The target was a helix-turn-helix TetR-type domain-containing protein from an unclassified member of the Bacteroidota. Proteins of this family generally regulate transcription by binding DNA.

Target sequence: MENEKSNILNRVCSLYNNFGIKSITMDDVSRELGISKKTLYEHFKDKDDLVSQVFEFERKNVLKNLCEAVSSAQNAIHELFLINKYFSDKIKNFNPNVDFDLKKYHYKVYEKHKAKVIENMYSYILANLNKGIKEKLYRNDFNPEFIARLHVSRIISIQHSGVFTREELLEKSTHRELIIYHVRGIATKEGIKVLEKELKNE

The design began as a minibinder of 78 residues: GESLDEKIEELKELLERASSKEDWSELFDILFELDKEELKEVYEVFVERFPDDPEALRRFRTAFSFLYDPPEDDEDDR

Structure prediction before any mutation:
Amino acid sequence: MENEKSNILNRVCSLYNNFGIKSITMDDVSRELGISKKTLYEHFKDKDDLVSQVFEFERKNVLKNLCEAVSSAQNAIHELFLINKYFSDKIKNFNPNVDFDLKKYHYKVYEKHKAKVIENMYSYILANLNKGIKEKLYRNDFNPEFIARLHVSRIISIQHSGVFTREELLEKSTHRELIIYHVRGIATKEGIKVLEKELKNE
Amino acid sequence: GESLDEKIEELKELLERASSKEDWSELFDILFELDKEELKEVYEVFVERFPDDPEALRRFRTAFSFLYDPPEDDEDDR
């Protein structure tokens, strides 16, 4: 059961996703949620604090949902495809004004949030590499820490380099191609068989 | 707050009873409160303690991988 703060955070997350961040004042939040300004300020020092806690709340929710999504994974390669499926289903409803507003008007929150997301991605990819090595689906002739950073770097570059259009980033195939490229670069012969089985089941 | 030993015991109870998404969500709520040293300690306890439920252990390891670098010695190369 959610507490009052978590309920507020969830509802503000929806509000920001619909309208962006800049246009929504603390007064607007109070009015739209039907709570007093006193109640709102009991939980949040100011708008920056509310924004910060909304993004931290959402980051944690994404991690919980990813873990649930991959709970049925049969191997390290299957995990990557389950993660891709989760993000492919969710990215279609992303409001780009949220990203723009966060970066422009709440830059300290943006930097902290980005750093935590990168840390979570690196930690997971490294764990996945080690799992696949133990399963003998990935080779053990590479540096897992280096490859994890390389894969995270590629994920970030696709989204932020300007090389891909926004329309390409929304296509289901774009991140799928990155996963295929990554796995083919590190897989054993058995790993390739598993990859090709996953490609048929997609 | 709650001590690490109390959190470990709560996690054990949740894992022994876990068969649903809500139980795993409660587990994550506890794990998000832990620092890196605490996460390492919890990981070692649970990898050793749940040999009879491979699905629960697999779910735990997957969740843990998002929160903590897996058993690699990152301190050697700082």

The site lay on the target's helices, taking in residues from Lys60 to Ser71 and from Glu119 to Lys134, along with Pro144 and Glu145. All structures and binding effects described here were computed, and none was measured. Each variant was compared with the parent, meaning the best design up to that point. The starting design had no reliably predicted pose on the target.

The first variant changed binder Ser25 to Lys in helix 2 and Arg58 to Leu in helix 4, and it scored below the parent. The pair added a positive charge to one helix and replaced one with a hydrophobic group on the other. Neither design settled into a dependable pose, so contacts could not explain the difference. Both edits were dropped.

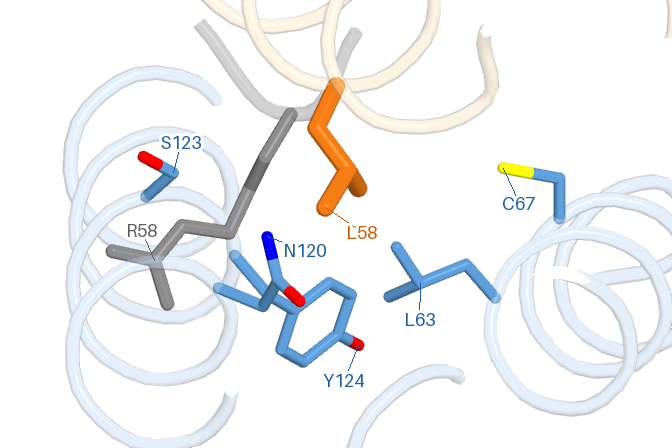
Arg58 to Leu near target Leu63, Cys67 and Tyr124, with the old binder laid onto the new pose, the old side chain gray, the new one orange and target residues blue. Each close-up shows one of several predicted models, with close polar atoms joined by dashes; only those that persist from model to model count as bonds in the text.

Binder Phe32 to Asp in helix 2, together with Phe66 to Lys in helix 4, was computed to be unfavorable. The placement remained uncertain. Trading aromatic rings for charges may have removed surface useful for folding or docking, but neither edit could be blamed individually. The starting design remained the parent.

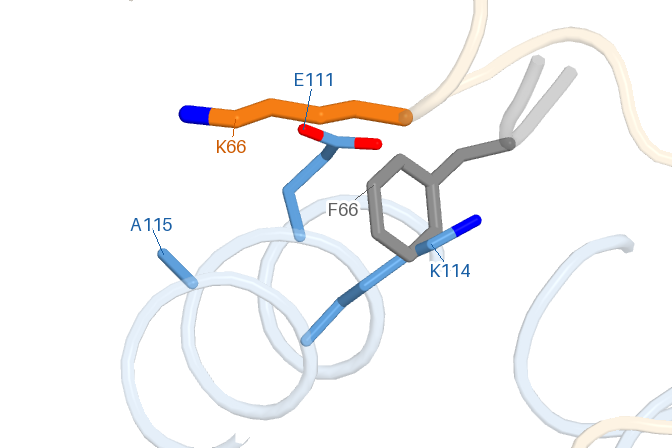
Phe66 to Lys near target Glu111, Lys114 and Ala115, with the old binder laid onto the new pose.

Next came binder Pro70 to Val, in the loop after helix 4, and Glu72 to Ala, in helix 5. This variant scored about level with the parent. A pose did emerge, with Val70 grazing target Asn130 and Ala72 resting against the same residue. Such modest contacts from small nonpolar side chains apparently added little, and the pair was not kept.

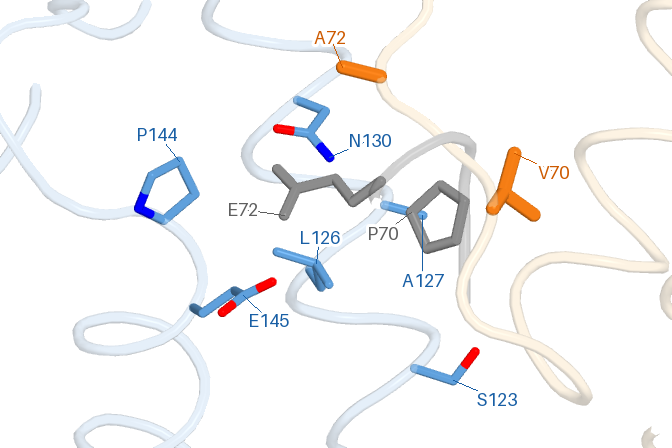
Pro70 to Val and Glu72 to Ala, with target Ser123, Leu126, Ala127, Asn130, Pro144 and Glu145.

Binder Asp69 to Val, in the same loop, was predicted to stabilize the complex greatly. Where the parent had no trustworthy placement, Val69 now packed against target Ser123, Leu126 and Ala127. A carboxylate is costly to strip of water, whereas a compact hydrocarbon side chain can lie comfortably against leucine and alanine, which probably explained the gain. This variant became the parent.

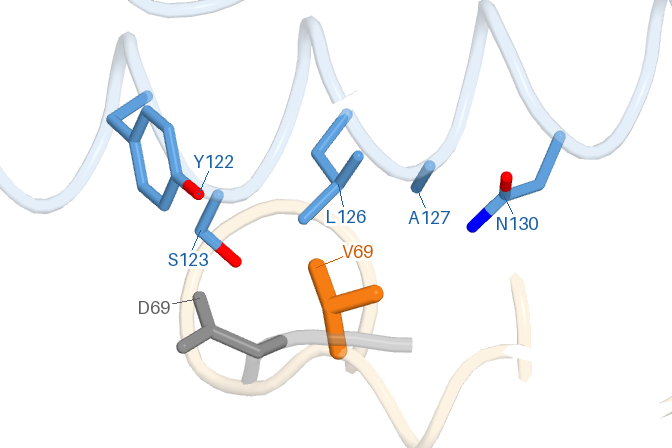
Asp69 to Val, with target Tyr122, Ser123, Leu126, Ala127 and Asn130.

With binder Phe66 to Asn, the design scored far below its new parent. The phenylalanine in helix 4 had packed against target Leu63, Leu66, Cys67 and Tyr124, while its backbone hydrogen-bonded to Asn120. With asparagine there, no reliable pose remained. The ring appeared to be an anchor in a largely hydrophobic patch between target helices, which a small polar amide could not fill. Phe66 stayed.

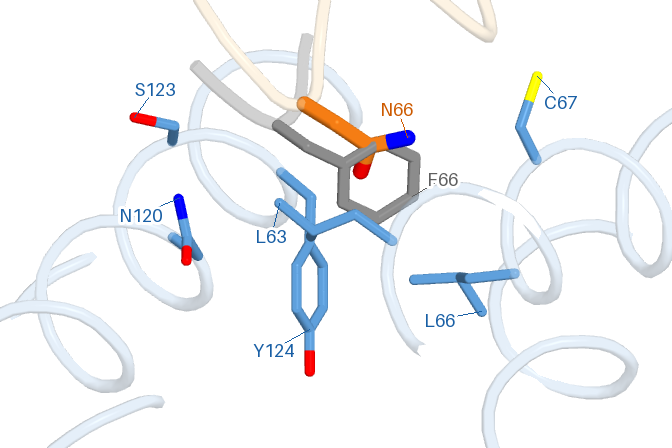
Phe66 to Asn, with target Leu63, Leu66, Cys67, Asn120, Ser123 and Tyr124.

Binder Arg58 to Glu and Phe66 to Tyr, both in helix 4, were together computed to be strongly unfavorable. Arg58 had only brushed target Ser71, while Phe66 had occupied the hydrophobic patch, and the variant no longer docked convincingly. Tyrosine preserved the ring but added a hydroxyl that may have lacked room or a partner. The charge reversal at 58 could also have contributed. Neither edit was retained.

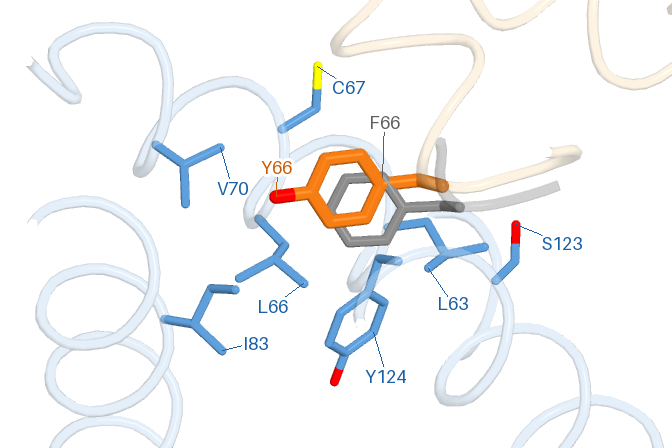
Phe66 to Tyr, with target Leu63, Leu66, Cys67, Val70, Ile83, Ser123 and Tyr124.

Changing binder Glu75 to Tyr in helix 5 left the predicted binding essentially unchanged. The glutamate had made no lasting contact, and the tyrosine packed against target Asn130. Binder Lys21 also gained packing on target Glu68. However, the backbone hydrogen bond from binder Leu67 to target Ser123 disappeared, as did the packing of binder Asp77 on target Lys134. Gains and losses seemed to cancel, and the parent stood.

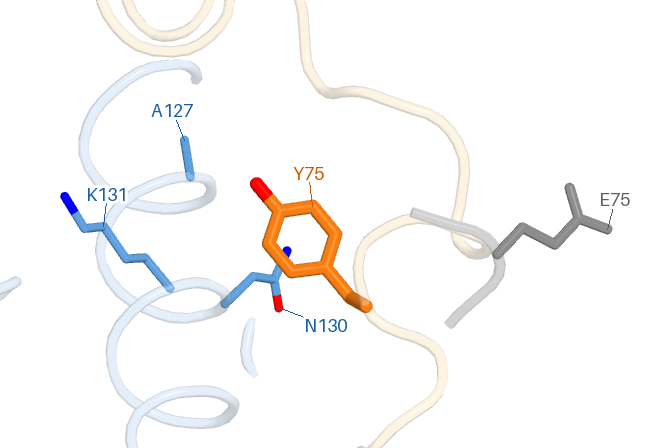
Glu75 to Tyr beside target Ala127, Asn130 and Lys131, with the old binder laid onto the new pose.

The combination of binder Phe66 to Lys and Glu72 to Asn was predicted to destabilize the complex severely. Glu72 had sat close to target Glu145, so a neutral amide might have eased repulsion, but the pose became too uncertain to show any such relief. The likelier cause of the loss was the charged lysine replacing the ring against target Leu63, Leu66, Cys67 and Tyr124. The variant was discarded.

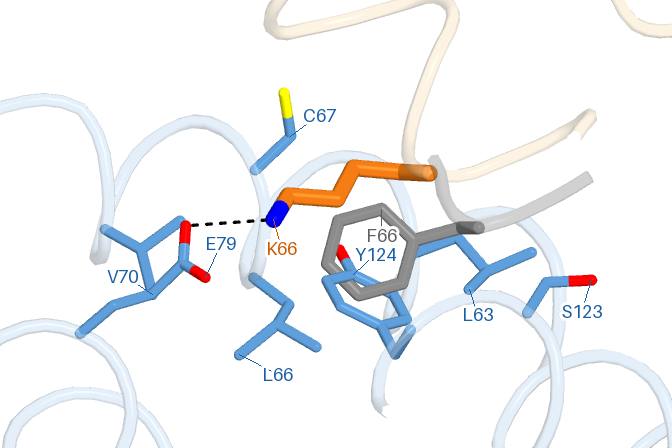
Phe66 to Lys, with target Leu63, Leu66, Cys67, Val70, Glu79, Ser123 and Tyr124.

Binder Phe66 to Pro, paired with Asp76 to Ser in helix 5, scored far below the parent. Again there was no dependable pose. Asp76 had made only glancing contact with target Lys134, so suspicion fell mainly on position 66. Proline is nonpolar, but it lacks the reach of phenylalanine and could have distorted the backbone that bonded to target Asn120. The parent was unchanged.

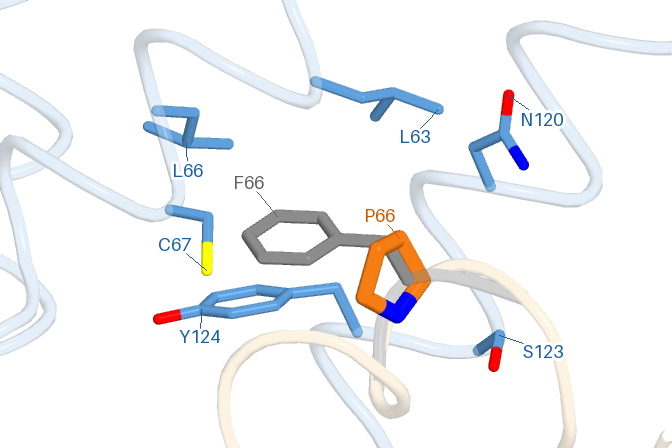
Phe66 to Pro, with target Leu63, Leu66, Cys67, Asn120, Ser123 and Tyr124.

Binder Arg58 to Val and Val69 to Glu were jointly computed to be unfavorable. Position 58 lost its light touch on target Ser71. Glu69 still packed on target Leu126 and Ala127, and it formed a hydrogen bond to Asn130 and a backbone hydrogen bond to Ser123. Elsewhere, binder Leu67 lost its backbone bond to Ser123, and binder Asp77 left target Lys134. The new bonds may not have repaid the cost of placing a charge against nonpolar surface, in keeping with valine's advantage over aspartate, though the edit at 58 clouded the comparison. Neither was kept.

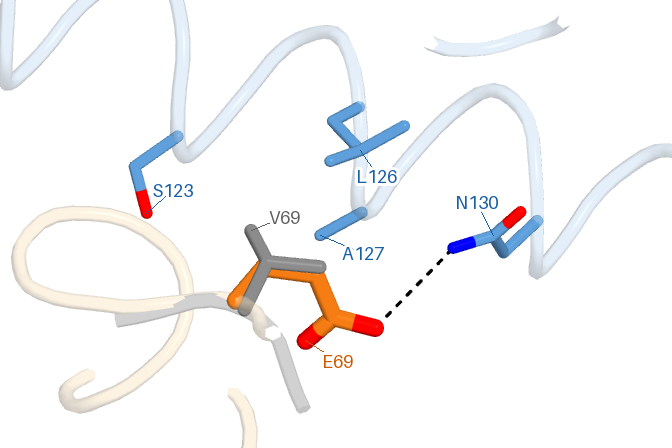
Val69 to Glu, with target Ser123, Leu126, Ala127 and Asn130.

On its own, binder Thr62 to Ser in helix 4 was predicted to destabilize the complex. Threonine had packed on target Cys67, whereas serine only skimmed Cys67 and Val70. Binder Lys21 and Phe32 gained packing on target Glu68 and Lys64, respectively, but binder Leu67 lost its backbone bond to target Ser123. Since the two side chains differ by just a methyl group, that group probably helped the helix sit snugly against the target. Thr62 was retained.

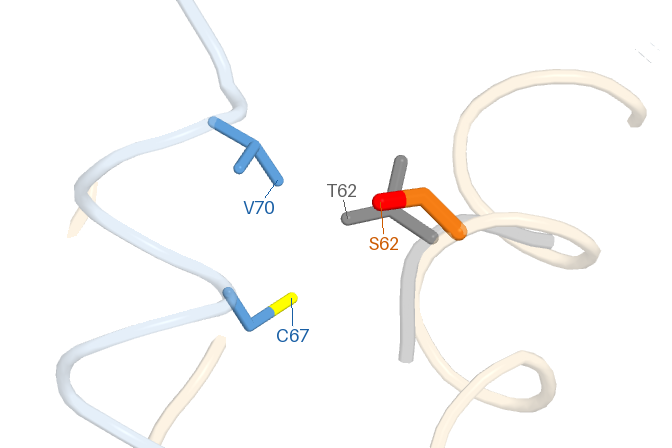
Thr62 to Ser, with target Cys67 and Val70.

A variant carrying binder Phe28 to Leu in helix 2 and Glu72 to Ala scored above the parent. Phe28 had packed on target Lys60, Leu63, Lys64 and Cys67, and the smaller leucine kept only Lys64 and Cys67. Along the same helix, binder Lys21, Trp24 and Phe32 gained packing on target Asn65, Ser71 and Lys64, respectively, while binder Asp77 lost target Lys134. Ala72 made no persistent contact, but it removed the negative charge near target Glu145. Better seating of helix 2, reduced repulsion or both could have been responsible. Both edits passed into the new parent.

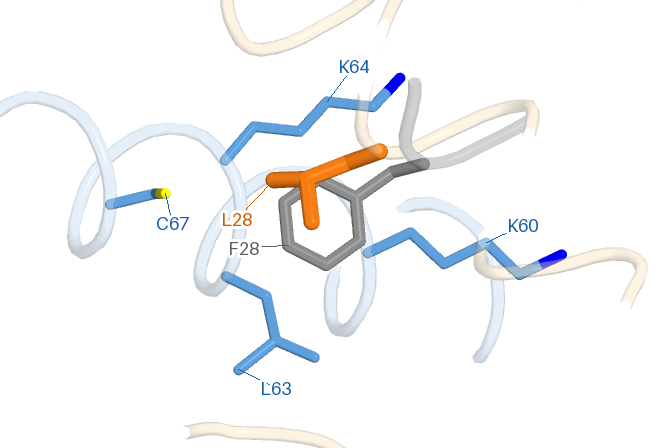
Phe28 to Leu, with target Lys60, Leu63, Lys64 and Cys67.

Binder Glu2 to Met, near the N terminus, and Trp24 to Ile, in helix 2, were computed to be unfavorable as a pair. Position 2 stayed clear of the target in both designs. The broad tryptophan ring had covered target Cys67, Glu68 and Ser71, but isoleucine reached only Cys67. Binder Lys21 also lost its hydrogen bond and packing with target Asn65. Reduced coverage at 24 was the more plausible explanation, and both edits were set aside.

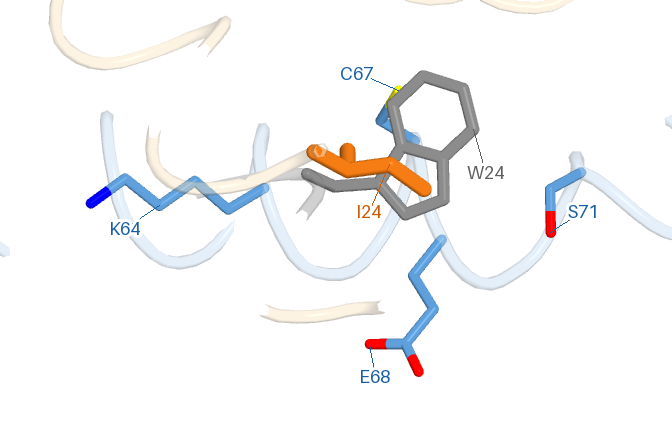
Trp24 to Ile, with target Lys64, Cys67, Glu68 and Ser71.

Binder Leu15 to Phe in helix 1, combined with Glu75 to Tyr, was predicted to stabilize the complex. Neither residue at 15 held a contact with the target. Glu75 had lightly touched target Asn130 and Lys134, whereas Tyr75 packed on Leu126 and Asn130. Binder Val69 shifted from target Leu126 to Tyr122, binder Lys21 moved its packing from target Asn65 to Glu68, and binder Thr62 regained packing on target Cys67. The tyrosine ring plausibly suited the exposed leucine, but the same edit had made no difference alone in an earlier parent. Its benefit may have depended on Phe15 or the intervening edits, or Phe15 may have acted through the binder's fold. This variant became the parent.

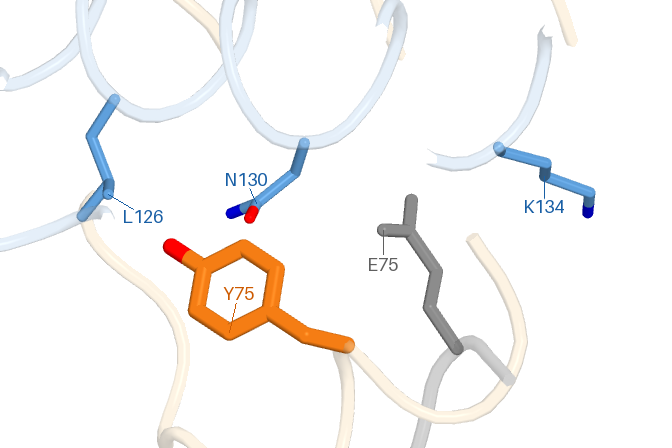
Glu75 to Tyr, with target Leu126, Asn130 and Lys134.

Binder Ser19 to Thr, in the loop before helix 2, scored far below the parent. Neither side chain made steady contact with the target. Even so, binder Trp24 lost its packing on target Cys67 and Glu68, and binder Thr62 lost Cys67. At the other end of the site, binder Val69 gained target Leu126, and binder Tyr75 gained Lys131 and Lys134. The branched threonine may have altered the turn into helix 2 and tilted the binder away from Cys67, although no direct contact accounted for so large an effect. Ser19 stayed.

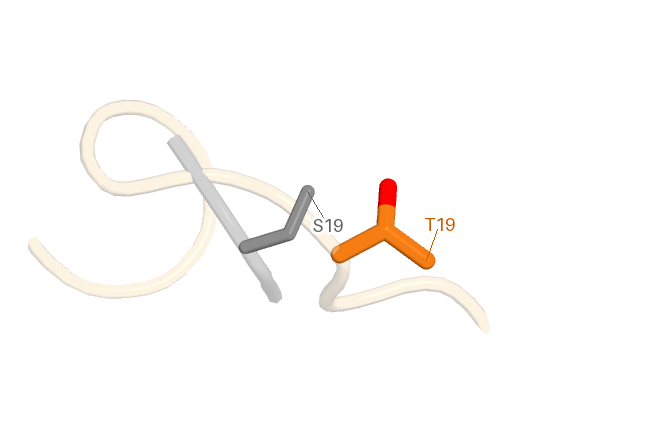
Ser19 to Thr, with the old binder laid onto the new pose and no target residue near enough to be drawn.

The best design overall carried Leu15 to Phe, Phe28 to Leu, Asp69 to Val, Glu72 to Ala and Glu75 to Tyr. It scored far above the start, and its interface was predicted with confidence.

Final sequence: GESLDEKIEELKELFERASSKEDWSELLDILFELDKEELKEVYEVFVERFPDDPEALRRFRTAFSFLYVPPADDYDDR

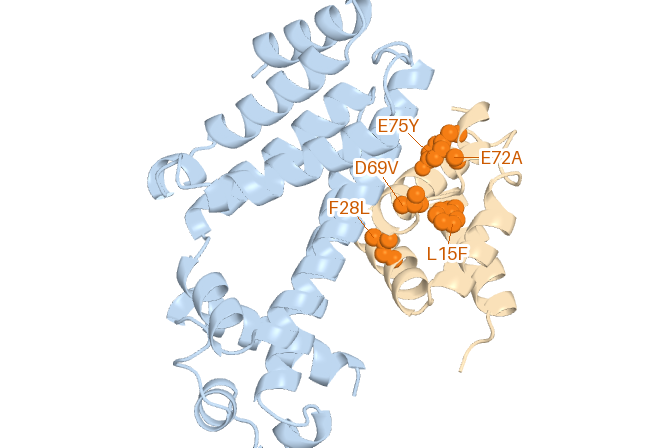
The whole final complex, with the target pale blue, the binder pale orange and the side chains that differ from the start as orange spheres.

For this target, the predictions favored hydrophobic anchors on the binder: phenylalanine at 66 against target Leu63, Leu66, Cys67 and Tyr124, and a compact valine at 69 beside target Tyr122 and Ser123. Around target Cys67, they favored a broad tryptophan at binder position 24, the methyl-bearing threonine at 62 and, less certainly, leucine at 28. Tyrosine at 75 covered target Leu126 and Asn130, though its value appeared to depend on context.

Other binder residues supported these in the final model without being tested individually. Phe32 packed on target Lys60, Leu63 and Lys64, while Ser25 hydrogen-bonded to Lys64 and Asp29 formed a salt bridge with it. Binder Lys21 and Arg78 hydrogen-bonded to target Asn65 and Asn130, respectively, and binder residues 65, 66 and 68 made backbone hydrogen bonds along target Asn120, Ser123 and Tyr124.

The predictions argued against replacing binder Phe66, apparently even with tyrosine, against acidic side chains at 69, and against smaller ones at 24 or 62. They more tentatively disfavored a negative charge at 72, near target Glu145. They also favored keeping serine at binder position 19, where even a conservative edit away from the interface was computed to be costly.